The target is a bacterial protein of the Fic/DOC family.

Target sequence: MSFYMNKKLLFQCKHYMTQFVFDTAALEDSPFTLPEVQTLLDGITVGGHTLSEQNLVLNQKASWEKLFGLIEAERFAVTKEVACSLQDLVAKEEALDWGCFRTGNVRISGTEYIPPKAENLDARWNEMIGKLGTIQDTKVRACSLFLQMARNQFFWDGNKRTGRLMMNGVLLSEGISPILVPAKAKLEFNTKMIRFYDSGNESEMIDFLAKYHVDFG

Starting minibinder, 63 residues: MKSLYEKLKKIYKKNGLSAEDEEDEFEDAEVFKELIKKYGYKKIIEAIEKGVSIKDIDKYINQ

The site is mostly loop, taking in target residues E93 to W98, T103 to R107, K117 and W156, along with S52 in a helix. All structures and binding outcomes here come from computation, and none has been measured. Each round mutates the best binder so far, called the reference, and is compared with it. The first reference is the starting design, which the model cannot place reliably on the target.

## Round 1: position 32

The mutation is F to H at position 32, in the binder's second helix, and engagement with the target likely remains steady. The new ring is more polar, but neither version has a dependable placement from which to read contacts. The reference stands.

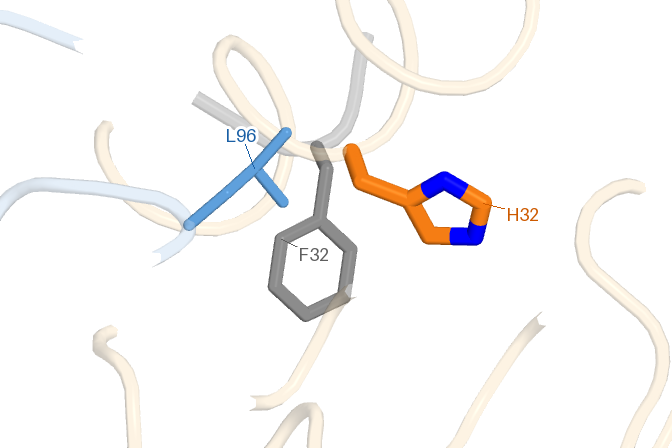
F to H at position 32 near target L96, with the old side chain in gray, the new one in orange and target residues in blue. Here and below, any dashes link polar atoms that lie close in one sampled model; a bond that most other predictions lack is treated as absent in the text.

## Round 2: positions 5, 26, 33 and 41

Four mutations, Y to F at position 5, F to Y at 26, K to R at 33 and Y to L at 41, bring a predicted loss of affinity. They span all three helices, but the binding mode stays uncertain, so contacts cannot explain the decline. The set is dropped.

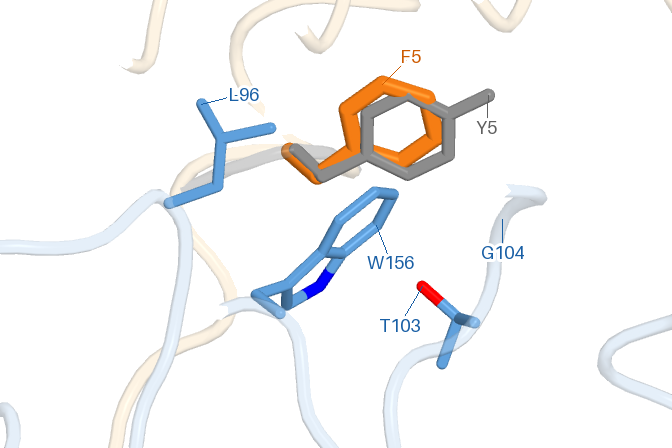
Y to F at position 5, with target L96, T103, G104 and W156.

## Round 3: positions 3, 5, 26 and 41

With S to L at position 3, Y to F at 5, F to M at 26 and Y to S at 41, the binder is predicted to underperform the reference. Again there is no trustworthy placement to interpret, and the starting design stays.

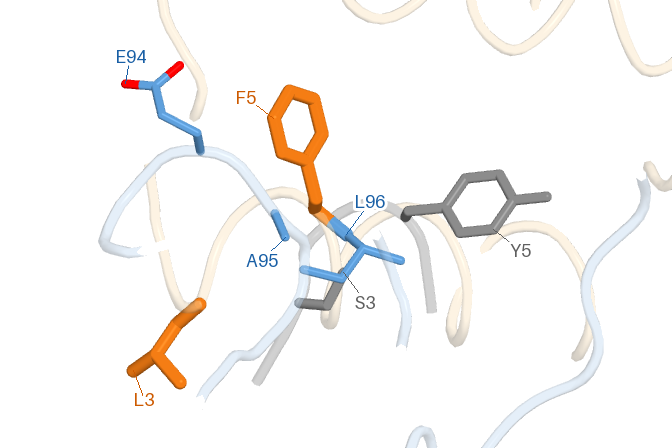
Y to F at position 5 and S to L at 3, with the old binder laid onto the new pose beside target E94, A95 and L96.

## Round 4: positions 1, 29 and 32

This round combines M to R at position 1, A to Q at 29 and F to Y at 32, and engagement likely intensifies greatly. A well-defined complex appears. Binder R1 forms a salt bridge with target D97 and rests against W98. Q29, in the second helix, lies against target L96 and W156 and hydrogen-bonds to the backbone of N105, while Y32 only grazes L96.

Glutamine offers reach and a polar tip that alanine lacks, and arginine complements an acidic neighbor, but no mutation can be credited alone. All three enter the reference.

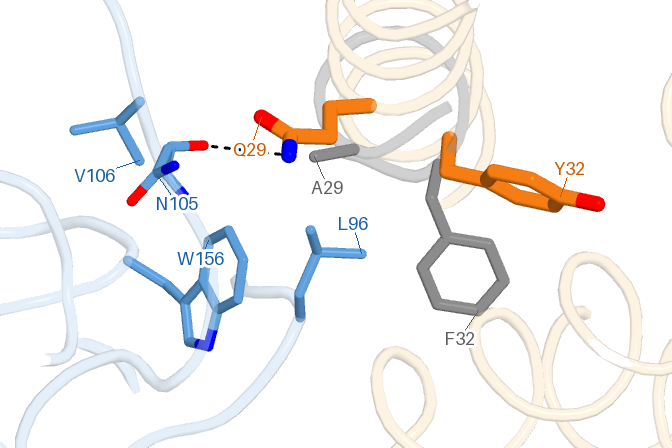
A to Q at position 29 and F to Y at 32, with target L96, N105, V106 and W156.

## Round 5: positions 4, 5 and 41

Changing L to M at position 4, Y to W at 5 and Y to F at 41 lowers predicted affinity. Binder M4 keeps leucine's packing and backbone hydrogen bond with target L96, and F41 still meets E93 and W98. The visible difference is at position 5 in the first helix, where tyrosine touches target L96, T103, G104 and W156 but tryptophan keeps only L96 and W156. The larger ring may fit less well, though the other mutations could contribute. None is kept.

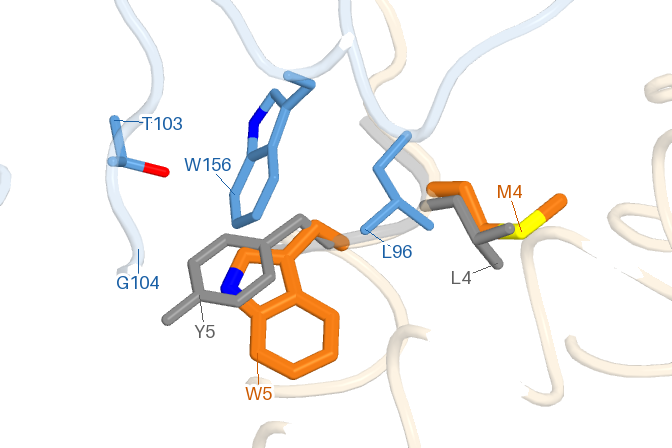
Y to W at position 5 and L to M at 4, with target L96, T103, G104 and W156.

## Round 6: positions 1, 6, 36 and 41

With R to I at position 1, E to Y at 6, I to K at 36 and Y to H at 41, the binder is expected to fall behind the reference. Its placement becomes uncertain. The original residues supply a salt bridge to target D97 (R1), a hydrogen bond to T103 (E6), and packing against E94 (I36) and against E93 and W98 (Y41). With so much disturbed, no single cause can be assigned, and the set is discarded.

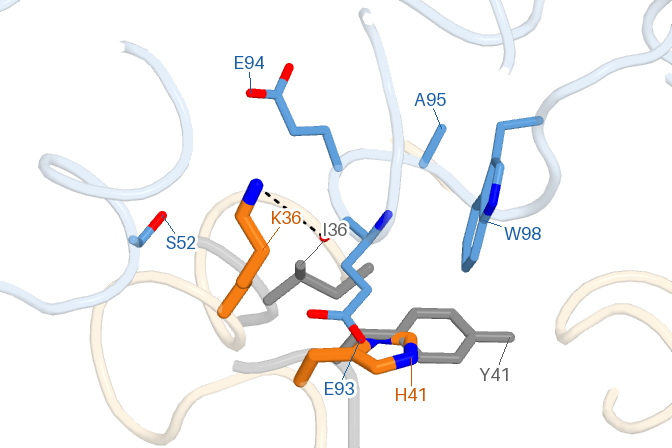
I to K at position 36 and Y to H at 41, with target S52, E93, E94, A95 and W98.

## Round 7: position 3

After S to H at position 3, engagement likely fades. Serine, in the binder's opening loop, sits against target D97; histidine retains that contact and adds a hydrogen bond. The contacts do not explain the loss, a reminder that an extra hydrogen bond need not be a net benefit. Serine stays.

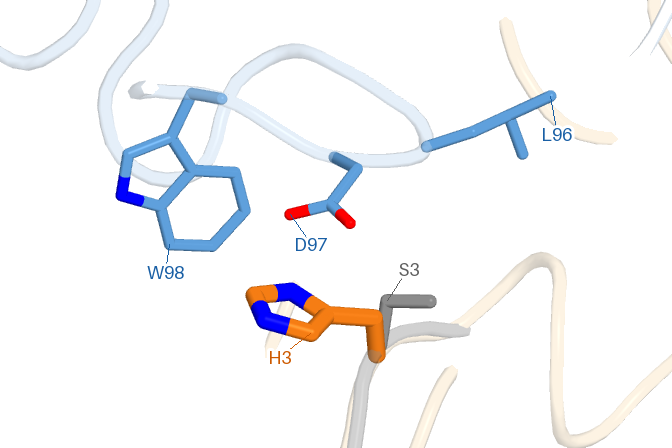
S to H at position 3, with target L96, D97 and W98.

## Round 8: position 26

The mutation F to I at position 26 yields a predicted gain in affinity. From the second helix, phenylalanine spreads over target N105, V106 and R107, whereas isoleucine touches only R107. A compact hydrophobic side chain may sit more comfortably against this loop despite covering less of it. I26 joins the reference.

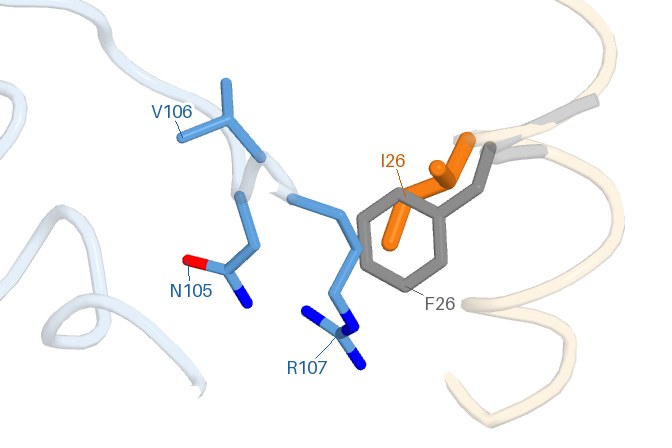
F to I at position 26, with target N105, V106 and R107.

## Round 9: positions 17, 24, 37 and 45

With L to K at position 17, D to E at 24, K to R at 37 and I to E at 45, the binder is predicted to outperform the reference. Positions 17 and 45 have no lasting target contact before or after. E24 gains a backbone hydrogen bond with target R107, which D24 lacks, and R37 brushes T50 as well as the S52 that lysine grazes.

The binder also shifts. Its E27 now meets target R107 and its Y32 meets A95, while Q29 leaves L96, N105 and W156 to hydrogen-bond with the R107 backbone. The gain belongs to the set, and all four mutations carry forward.

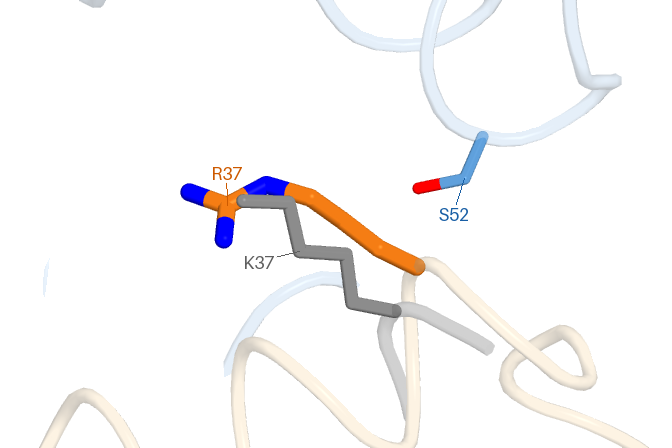
K to R at position 37, with target S52.

## Round 10: position 36

With I to E at position 36, engagement likely fades sharply. Isoleucine, in the second helix, lies against target E94; with glutamate, the model can no longer settle on a binding mode. Repulsion from E93 and E94 is plausible, but the positive lysine of round 6 also belongs to a variant with uncertain placement. Loss of hydrophobic packing would fit both results. I36 is retained.

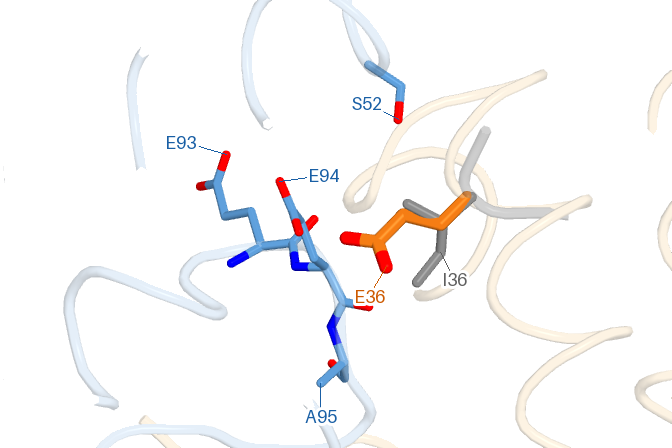
I to E at position 36, with the variant laid onto the earlier design's pose beside target S52, E93, E94 and A95.

## Round 11: position 8

Changing L to I at position 8 raises predicted affinity. Either residue, in the first helix, only skims target L96, but the binder moves. Its E22 now touches and hydrogen-bonds to target N105, and I26 also reaches N105. The round 9 contacts of E27 and Q29 with R107, and of Y32 with A95, disappear. Isoleucine's different branching may act indirectly, by adjusting how the helices sit. This variant becomes the reference.

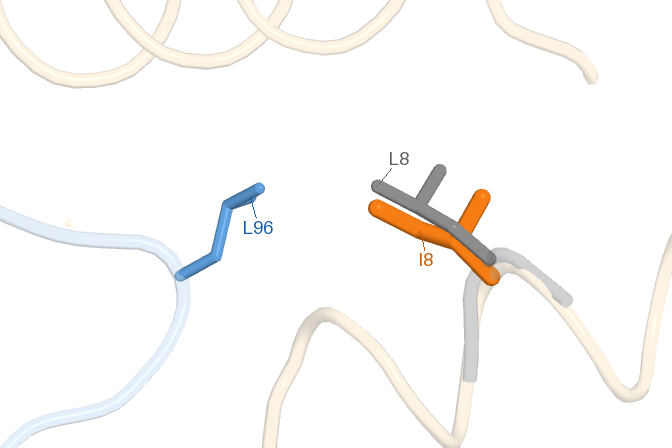
L to I at position 8, with target L96.

## Round 12: position 4

With L to K at position 4, the binder is predicted to fall far short of the reference. Leucine nestles against target L96 and shares a backbone hydrogen bond with it, while lysine makes only glancing contact with L96 and D97. Binder Y5 loses its own backbone bond to L96, although Y32 gains contact there. A hydrophobic side chain probably holds the start of the first helix close enough for the backbones to pair, as methionine also does in round 5. L4 stays.

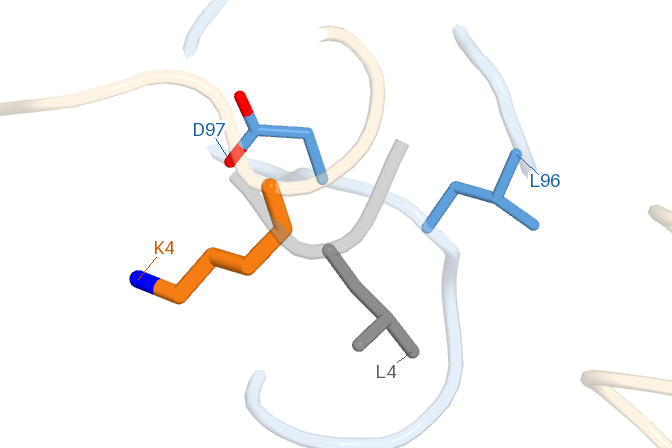
L to K at position 4, with target L96 and D97.

## Round 13: position 22

After E to S at position 22, engagement likely holds steady. The shorter side chain gives up glutamate's packing and hydrogen bond with target N105, and binder Y5 loses T103. Meanwhile, binder K33 gains a salt bridge with target D157. Either this compensates or the lost contacts are worth little. The reference is unchanged.

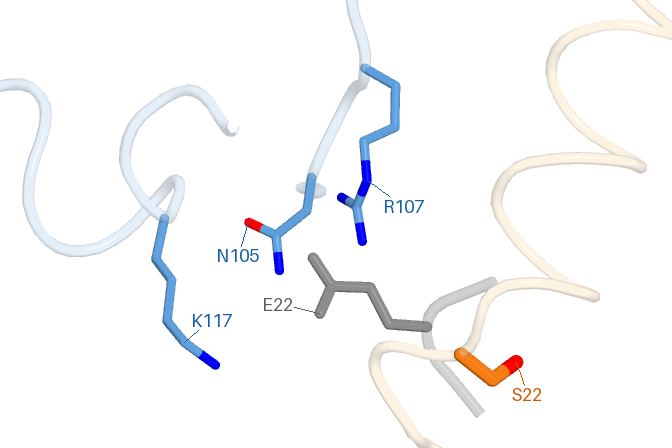
E to S at position 22, with target N105, R107 and K117.

## Round 14: position 26

The mutation I to D at position 26 causes a large predicted loss of affinity. Isoleucine lies against target N105 and R107, but aspartate scarcely reaches N105 and forms no salt bridge with R107. Binder E22 also loses N105, while K33 picks up L96. Together with round 8, this suggests a need for moderate hydrophobic bulk, even beside a positive target residue. I26 remains.

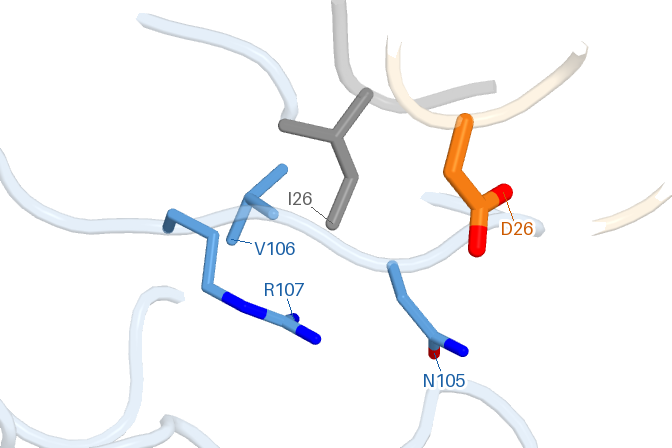
I to D at position 26, with target N105, V106 and R107.

## Round 15: position 12

With Y to E at position 12, the binder is expected to roughly match the reference. Neither residue, in the first helix, makes sustained contact with the target. Binder Y5 loses T103, and E22 and I26 stop packing against N105, so those contacts appear dispensable here. The mutation is not adopted.

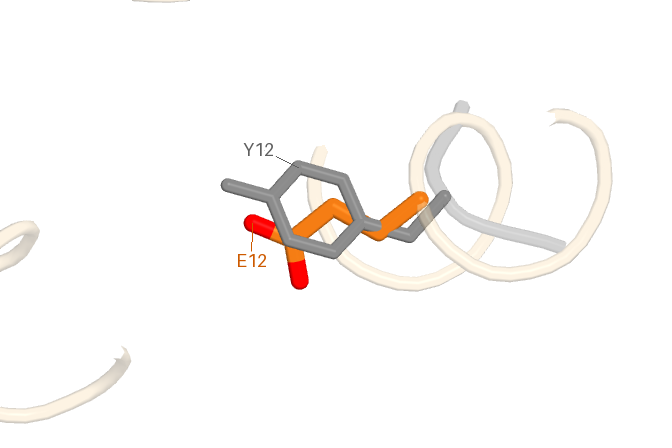
Y to E at position 12, with no target residue close enough to be drawn.

## Round 16: positions 5, 6, 41 and 42

Combining Y to W at position 5, E to D at 6, Y to Q at 41 and K to R at 42 likely weakens engagement greatly. Binder W5 again misses target T103 and G104, and D6 loses glutamate's faint touch on T103. In the third helix, Q41 keeps contact with E93 and W98 and adds a backbone hydrogen bond to E93, but R42 fails to reproduce lysine's salt bridge with E93. Binder E22 and I26 also stop packing against N105. These effects cannot be separated, and the set is dropped.

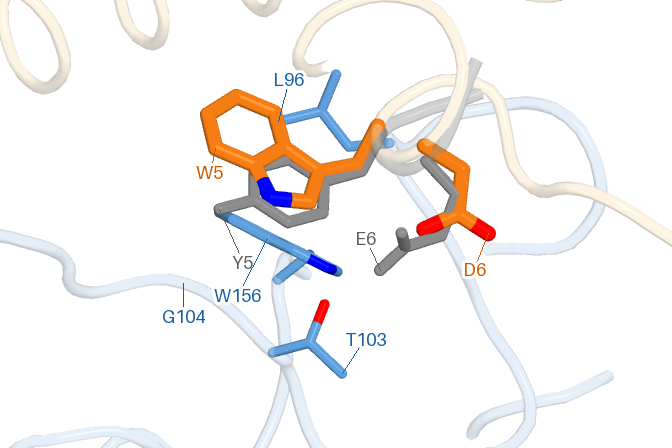
Y to W at position 5 and E to D at 6, with target L96, T103, G104 and W156.

## Round 17: position 5

On its own, Y to L at position 5 reduces predicted affinity. Leucine preserves the backbone hydrogen bond to target L96 and the packing against L96 and W156, but misses T103 and G104. Binder L4 also loses its packing against L96. Since the larger tryptophan misses T103 and G104 too, tyrosine's shape probably matters more than size alone. Y5 stays.

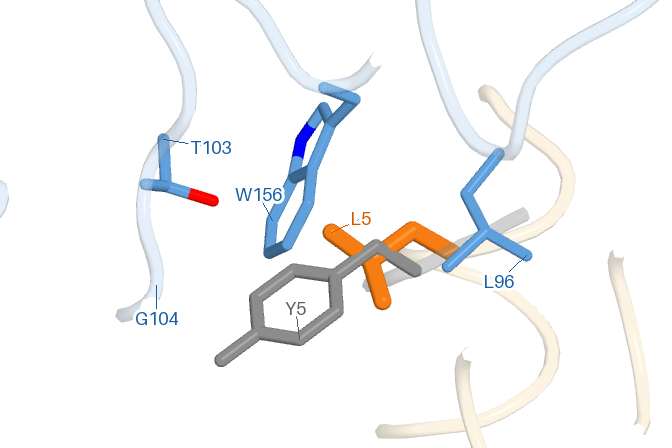
Y to L at position 5, with target L96, T103, G104 and W156.

## Round 18: position 5

With Y to T at position 5, the binder is predicted to trail the reference. Threonine touches target L96 and W156 but not T103 or G104, and the backbone hydrogen bonds from binder positions 4 and 5 to L96 vanish. Binder E22 stops packing against N105, while S3 gains a hydrogen bond to D97. The small, branched side chain appears to seat the helix less well, and tyrosine is kept.

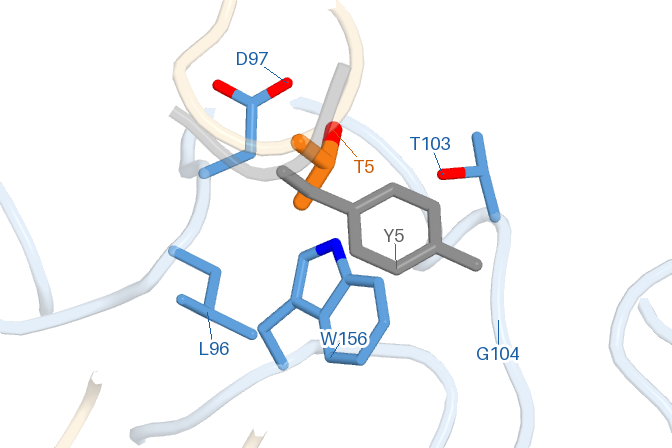
Y to T at position 5, with target L96, D97, T103, G104 and W156.

## What the predictions favor

The best design overall comes from round 11 and carries R1, I8, K17, E24, I26, Q29, Y32, R37 and E45. It has a confidently modelled interface and is predicted to bind far better than the start.

Final sequence: RKSLYEKIKKIYKKNGKSAEDEEEEIEDQEVYKELIRKYGYKKIEEAIEKGVSIKDIDKYINQ

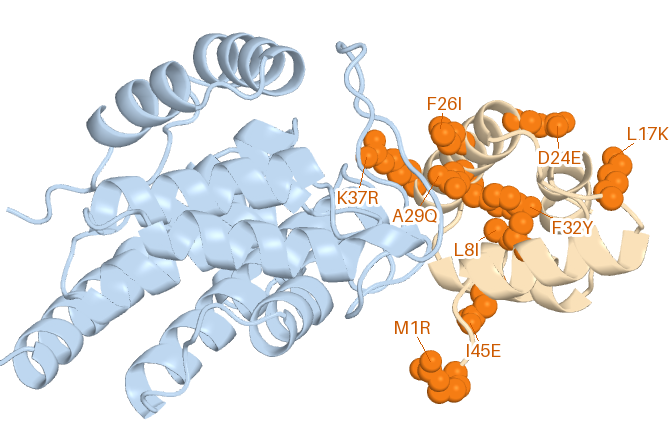
The final complex, with the target in pale blue, the binder in pale orange and side chains that differ from the start as orange spheres.

The predictions favor an interface centered on target L96. Binder L4 and Y5 both pack against it and hydrogen-bond to its backbone. Position 4 appears to need a hydrophobic side chain, and position 5 does best with tyrosine, which also reaches target T103, G104 and W156. Behind them, isoleucine is preferred to leucine at position 8. Binder Q29, though never tested alone, covers L96 and W156 in the final model.

On the flanks, the predictions favor isoleucine at position 26, against target N105 and R107, and at position 36, against E94. Binder Y41 meets target E93 and W98, and K42 pairs with E93, although neither is isolated by a single mutation. Serine is preferred to histidine at position 3, beside target D97, while positions 12 and 22 tolerate the substitutions tried.

Above all, the predictions argue against placing charge at binder positions 4, 26 and 36. A nearby opposite charge on the target does not rescue lysine at 4 or aspartate at 26: this polar loop surface still favors well-fitted hydrophobic side chains.